Biochemist: The binder covers a mostly helical, lysine-rich surface on the J domain of DnaJ-like protein R260 from Acanthamoeba polyphaga mimivirus.

The target is: DLYEILGLTPSASEEDIKKAYRKLAIKYHPDKNKGNPEAEEMFKKINHANSILSNSEKRRVYDQYG

The starting minibinder, of 86 residues, is: MSIKEELKERLKKPYEGLPDGVYRLALKNLGDEEAARKYRDKVVRIVREFFEGHGIDPGDDELVDMLAELLMAVFKDVKAEYEARQ

Structure prediction before any mutation:
């Protein structure tokens, strides 16, 4: 669930998504987590979730079809 | 002022001055133009990845602090690489 990856619910505002993405992306950034495969995997999940949820058209499709 | 604190102050300012500002900060601390350019380019990439498409809120102290810590980690890496080549 993309919302769970960002620590949000489906009712999250666009601003909530933006703020959650930035803090999580900085937290798991490769430059602070070198050699940590779990952090690398989480960073990829966070970026994917943001790519869908921060785009209004993609978000609408995701909310409809999962 | 520490490097991290200087980064925090620069992050609170309009983006237009950030590349030159971090370049000069790195040059002052490392004395090497190539290392300073490398640091500037890495900082610009990070900031554009997370903020240019989403806006920057200089009033979010926690976010500024977290970003400054990340940029400090990048600085330490550039410094270590420069020193290893000396």
């Amino acid at each position: 669930d993309l919302y769970e990856i960002l620590g949000l619910t489906p009712s999250a505002s666009e601003e909530d998504i933006k703020k959650a993405y930035r803090k999580l992306a900085i937290k798991y950034h490769p430059d602070k987590n070198k050699g940590n495969p779990e952090a690398e995997e989480m960073f990829k999940k966070i970026n994917h979730a943001n790519s869908i949820l921060s785009n209004s058209e993609k978000r609408r499709v995701y909310d409809q079809y999962g | 002022m520490s490097i991290k604190e200087e980064l925090k102050e620069r992050l609170k300012k309009p983006y237009e001055g950030l590349p030159d500002g971090v370049y000069r900060l790195a040059l002052k601390n490392l004395g090497d133009e190539e290392a300073a350019r490398k640091y500037r380019d890495k900082v610009v990439r990070i900031v554009r990845e997370f903020f240019e498409g989403h806006g920057i809120d200089p009033g979010d102290d926690e976010l500024v602090d977290m970003l400054a810590e990340l940029l400090m980690a990048v600085f330490k890496d550039v410094k270590a690489e420069y020193e290893a080549r000396q």

How do they meet?

Structural biologist: Binder helices 3 and 4 lie across target Y21, R22, K23, A25 and I26, reaching on to H29, D31, K32 and K34. All structures and binding effects here are computed, not measured.

Biochemist: Each step mutates the reference, our best binder so far. Do F50W and F51Y cost us any binding?

Structural biologist: Yes, the predicted loss is large. In helix 3, F50 rests against target Y21, A25 and H29, and F51 against target R22. The variant has no reliable placement, perhaps because the bigger rings don't fit.

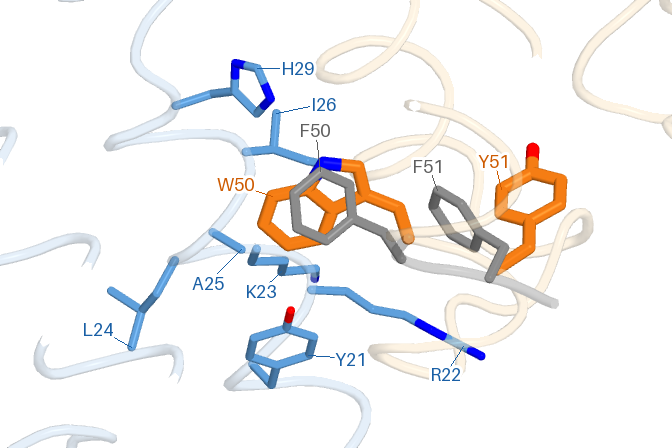
F50W and F51Y near target Y21, R22 and H29, with old side chains gray, new ones orange and target residues blue. The close-ups each come from a single predicted structure, whose polar contacts are dashed; a bond that most other predictions lack is treated as absent in the text.

Biochemist: How do L70T and V74R alter recognition?

Structural biologist: Predicted recognition worsens sharply. In helix 4, L70 meets target I26, H29 and K32, and V74 meets target D31. Arginine could in principle pair with that aspartate, but no convincing complex forms.

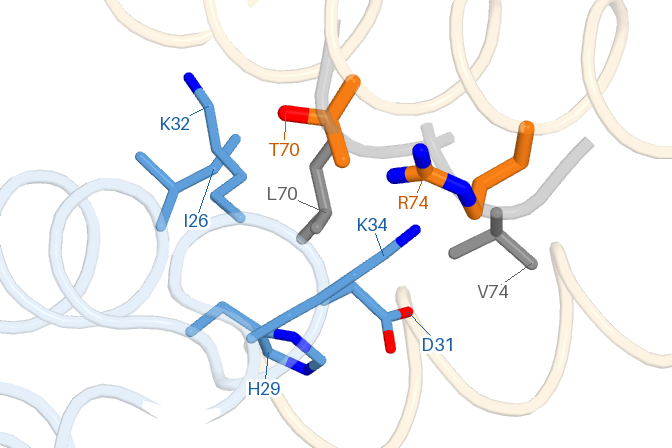
L70T and V74R near target I26, H29, D31 and K32.

Biochemist: Any benefit from F50Y with L63Y?

Structural biologist: None, they're a predicted liability. Y50 keeps the phenylalanine's contacts. In helix 4, L63 touches target K23, while Y63 also reaches target R22 and K19, hydrogen-bonding to the latter's backbone. These added contacts don't explain the decline.

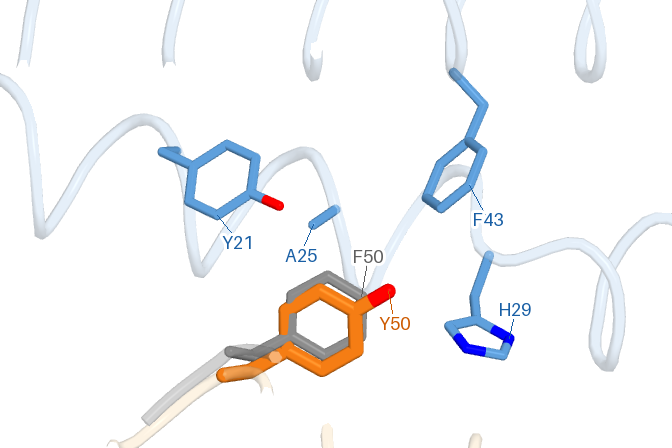
F50Y near target Y21, A25, H29 and F43.

Biochemist: Is I46A with L67K an improvement?

Structural biologist: No, a major predicted setback, with no dependable docking. I46 in helix 3 only grazes target H29 and D31, while L67 in helix 4 covers target I26. A charge against that hydrophobic side chain is probably costly.

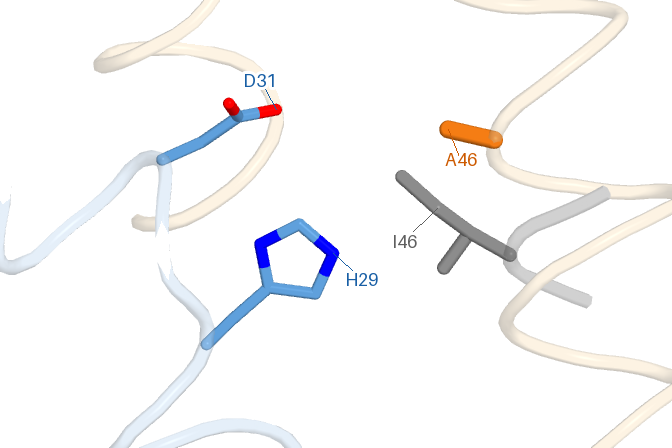
I46A near target H29 and D31.

Biochemist: Do H54A and Y82L cost us anything?

Structural biologist: No, predicted binding improves, and both enter the reference. H54 in helix 3 skims target K18 and R22, and alanine skims only R22. Position 82 in helix 4 makes no lasting contact either way, and binder E69 loses its salt bridge to target K32. The contacts leave the gain unexplained.

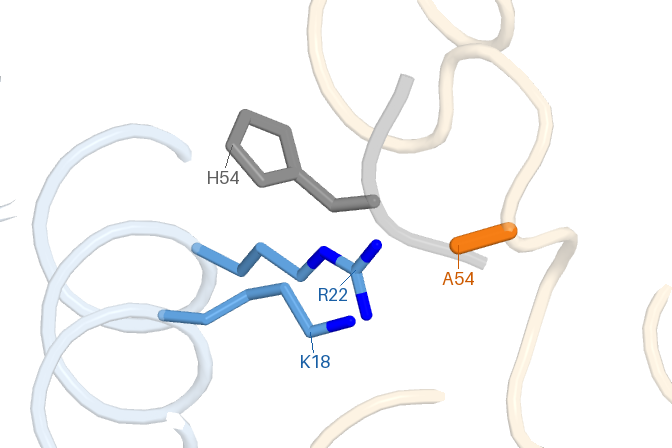
H54A near target K18 and R22.

Biochemist: What do L70S and D77Q do to recognition?

Structural biologist: It's predicted to deteriorate badly, leaving the binder's position uncertain. Small, polar serine probably can't replace leucine against target I26, H29, D31 and K32. Further along helix 4, glutamine removes the charge that pairs D77 with target K34.

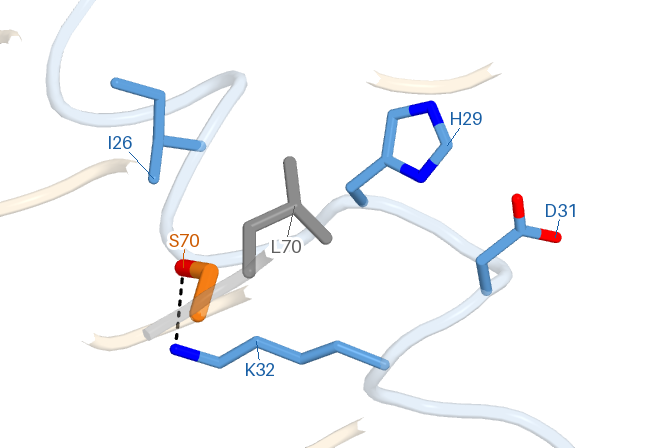
L70S near target I26, H29, D31 and K32.

Biochemist: Any gain from E62R with L70A?

Structural biologist: None, a severe predicted liability, with no settled complex. E62 in helix 4 forms a salt bridge with target K23, which arginine would likely repel, and alanine removes most of L70's packing surface. Either could be responsible.

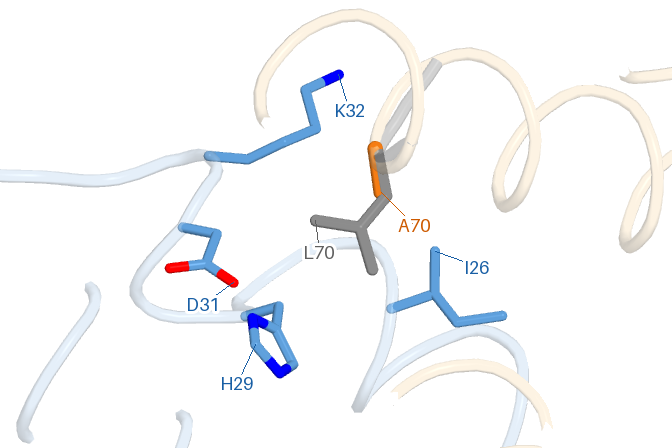
L70A near target I26, H29, D31 and K32.

Biochemist: Do K13H and D20E improve on the reference?

Structural biologist: Yes, a predicted improvement, and both carry forward. Neither loop position 13 nor position 20 in helix 2 steadily touches the target, before or after. Binder I46 now packs against target H29, and binder A73 against target K32, so the effect may be indirect.

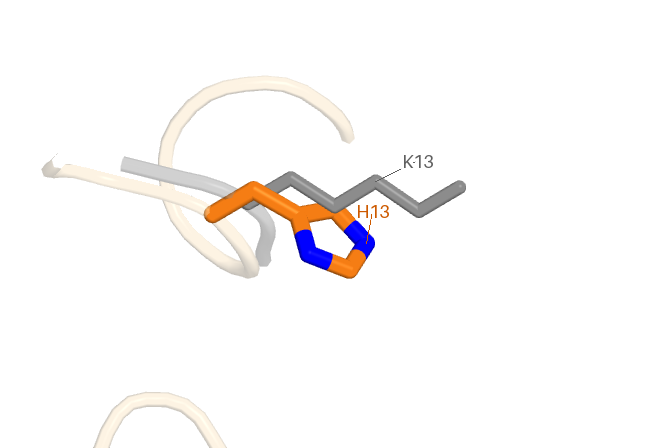
K13H, with no target residue close enough to draw.

Biochemist: Is there a cost to A73Y with D77E?

Structural biologist: Yes, a heavy predicted one, and no trustworthy placement remains. A73 in helix 4 sits against target K32, where tyrosine may be too bulky. Glutamate keeps D77's charge, but its length may suit the bridge to target K34 less well.

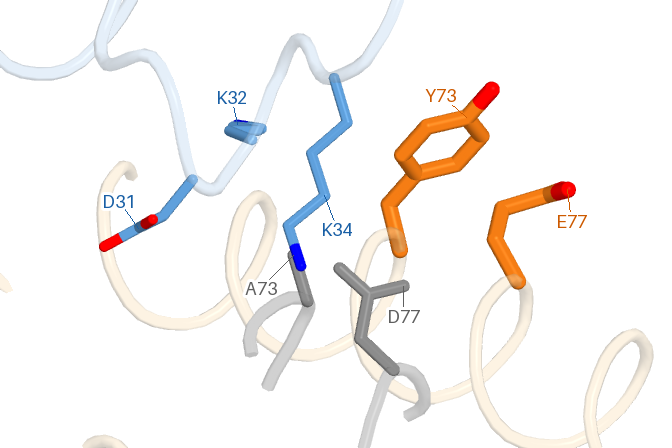
A73Y and D77E near target D31, K32 and K34.

Biochemist: How does recognition respond to E49L and L70F?

Structural biologist: It falls steeply in the prediction, with no clear binding arrangement. Leucine can't reproduce the hydrogen bond from E49, in helix 3, to target H29. Phenylalanine stays hydrophobic but may crowd L70's place beside target I26.

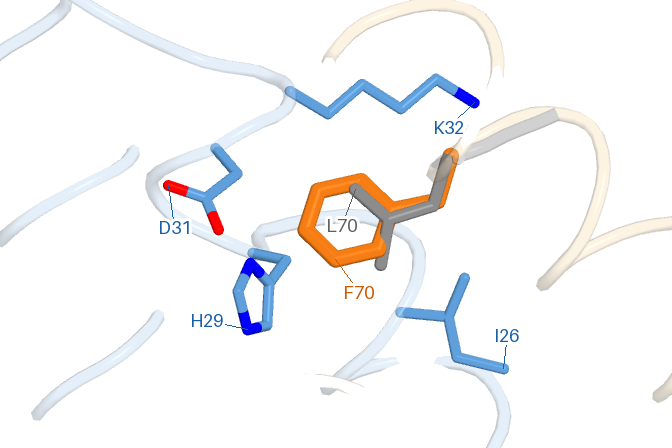
L70F near target I26, H29, D31 and K32.

Biochemist: Does binding benefit from F50Y with E69K?

Structural biologist: No, it's predicted to suffer greatly, and docking becomes unreliable. F50 now lies against target A25, I26 and H29, where a hydroxyl may be unwelcome. E69 in helix 4 just brushes target K32, which lysine could repel.

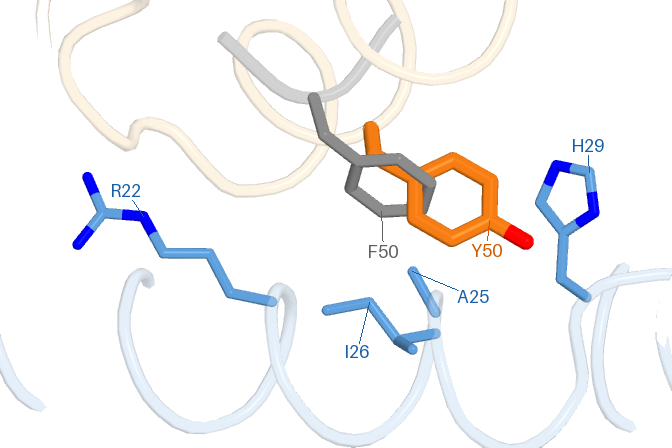
F50Y near target R22, A25, I26 and H29.

Biochemist: Is A54Q with L67T better than the reference?

Structural biologist: No, it's predicted to be far worse. A54 now contacts target Y21 and makes a backbone hydrogen bond to target R22. Glutamine merely grazes that arginine, and the shorter T67 hardly reaches target I26. The binder shifts, also losing contacts from its I46, E49 and G55.

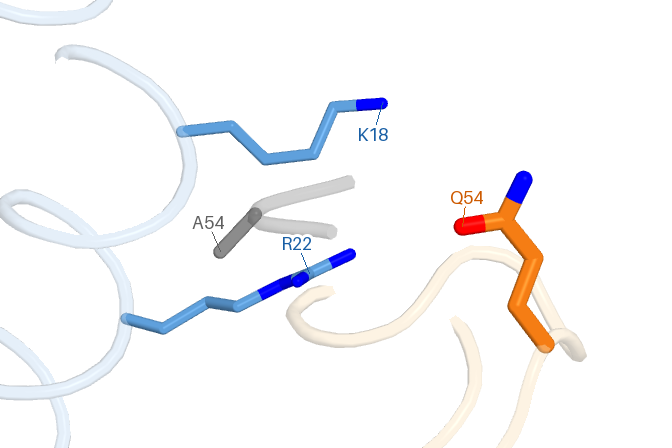
A54Q near target K18 and R22.

Biochemist: Do we lose anything with A54E and G55L?

Structural biologist: Yes, a great deal of predicted binding. E54 gains salt bridges to target K18 and R22, and binder F50 and F51 gain contacts. But the binder's loop loses G55's backbone hydrogen bond and I56's packing with target R22, while binder I46 and E49 lose their hold on target H29. Those losses may outweigh the new bridges.

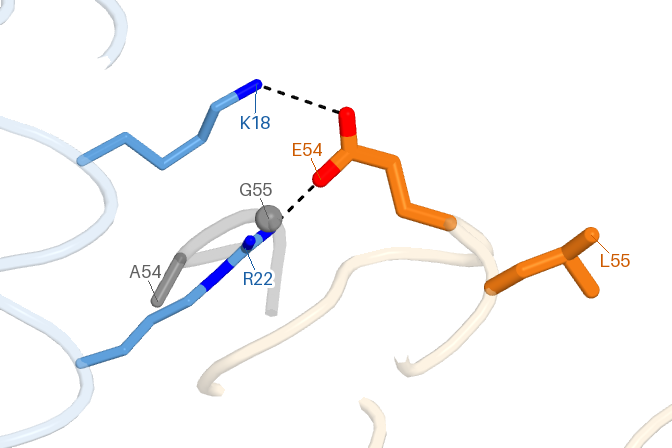
A54E and G55L near target K18 and R22.

Biochemist: How do E62D and L63S affect recognition?

Structural biologist: Modelled recognition is much poorer, with no credible complex. Aspartate shortens E62's reach toward target K23, and serine probably gives up L63's packing along target R22 and K23, whose long side chains offer hydrocarbon surface as well as charge.

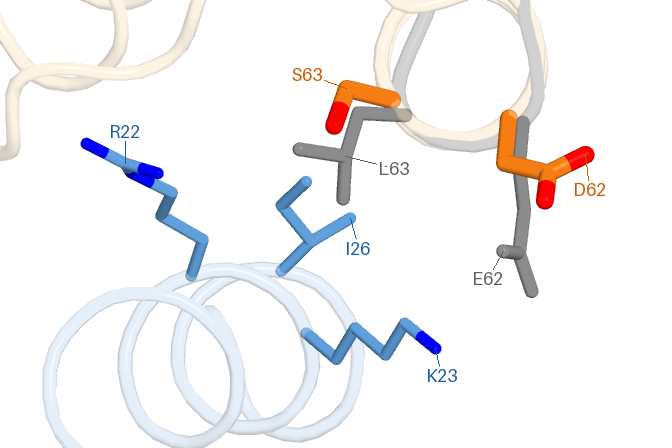
L63S and E62D near target R22, K23 and I26.

Biochemist: Any advantage in F50I with L63H?

Structural biologist: None, a large predicted disadvantage. I50 only skims target Y21, A25 and I26, suggesting it can't fill the ring's space. H63 keeps target R22 but loses K23. Binder A54 picks up target K18, while binder I56 and A73 lose their packing.

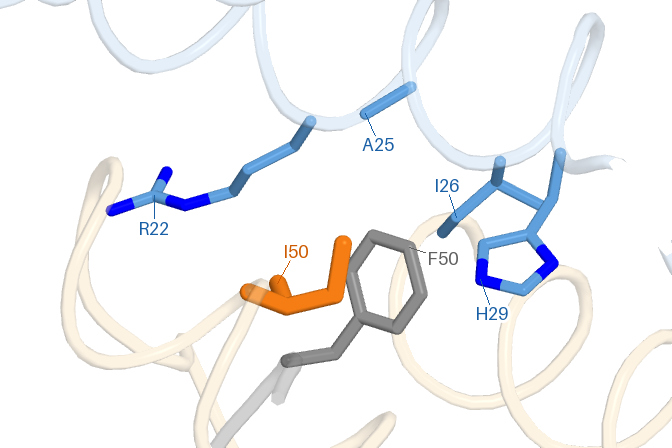
F50I near target R22, A25, I26 and H29.

Biochemist: Are R45H and I46G an advance?

Structural biologist: No, predicted binding drops sharply. In helix 3, histidine loses R45's faint touch on target D31, and glycine scarcely reaches target H29 and may loosen the helix. Binder E49 and A54 lose their hydrogen bonds, although binder D60 gains a bridge to target K23.

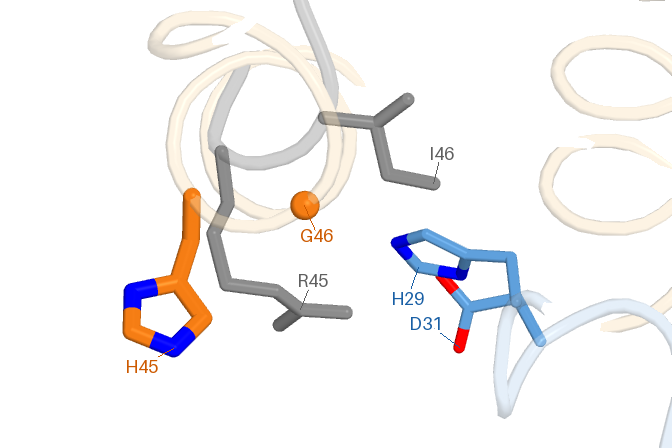
I46G and R45H near target H29 and D31.

Biochemist: Do R45K and F50N carry a penalty?

Structural biologist: Yes, a large predicted one, with no well-defined placement. Lysine preserves the charge near target D31, so I suspect the small, polar asparagine replacing the ring against target A25, I26 and H29, though the pair doesn't isolate it.

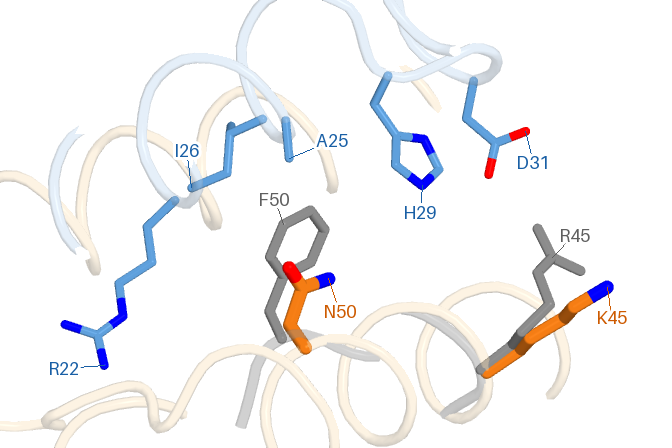
F50N and R45K near target A25, I26, H29 and D31.

Biochemist: How do V47A and I56V change recognition?

Structural biologist: Predicted recognition improves, and both join the reference. Position 47 in helix 3 has no persistent target contact either way, and V56 in the loop rests on target R22 as isoleucine does. Both side chains shrink, but the contacts don't reveal why the pair helps.

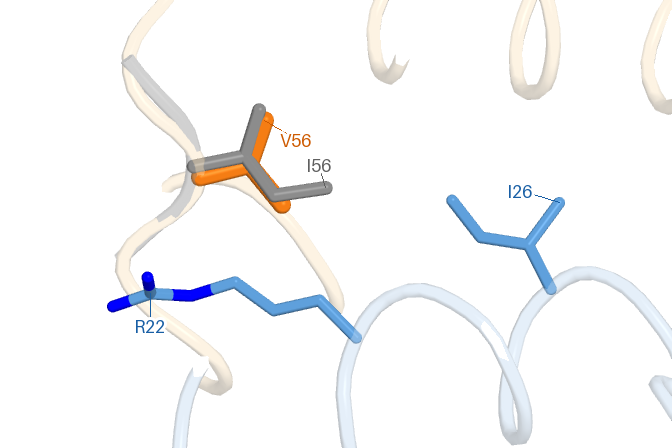
I56V near target R22 and I26.

Biochemist: Any benefit from E62D with L70Y?

Structural biologist: None, a serious predicted liability, without a convincing docked position. Aspartate may fall short of target K23, and tyrosine may overfill leucine's space among target I26, H29, D31 and K32.

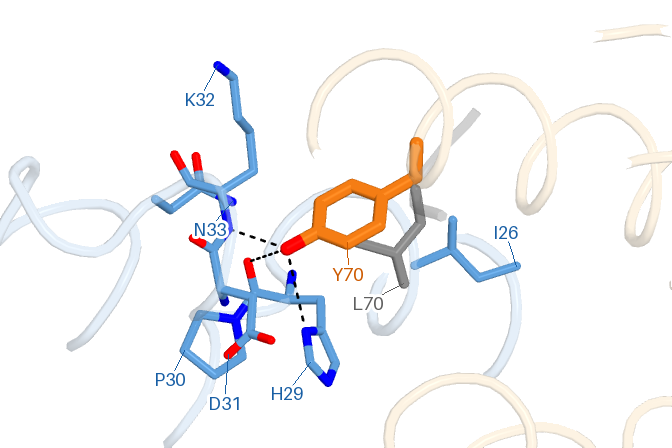
L70Y near target I26, H29, D31 and K32.

Biochemist: Which design comes out best?

Structural biologist: The one carrying K13H, D20E, V47A, H54A, I56V and Y82L. Its predicted binding is far better than the start's, and its interface is modelled with confidence.

Its sequence is: MSIKEELKERLKHPYEGLPEGVYRLALKNLGDEEAARKYRDKVVRIAREFFEGAGVDPGDDELVDMLAELLMAVFKDVKAELEARQ

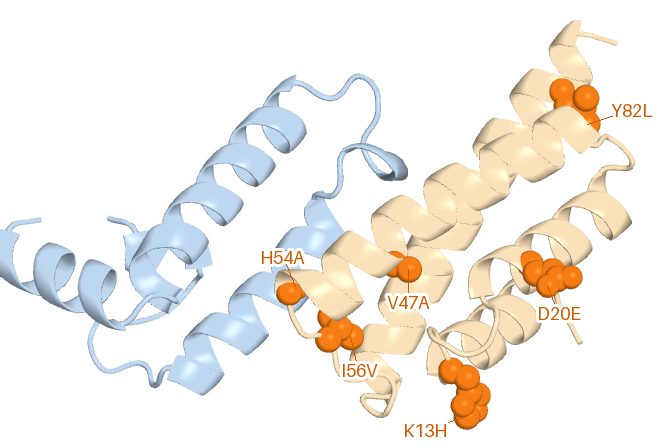
The final complex, with the target pale blue, the binder pale orange and side chains that differ from the start as orange spheres.

Biochemist: So what does this target want from a binder?

Structural biologist: The predictions favor a hydrophobic centre, with binder F50, M66, L67 and L70 around target I26, and binder L63 along target R22 and K23. Acidic binder residues border it: E62 pairs with target K23, D77 with target K34, and E49 hydrogen-bonds to target H29. Small residues appear to suit close approaches, with binder A54 and G55 at target R22 and binder A73 at target K32.

They disfavor variants that shrink, enlarge or add polarity to that centre, or add bulk at those small positions. The gains come from mutations at the edge of the interface or away from it. Since all mutations come in pairs, each single-position preference remains an inference.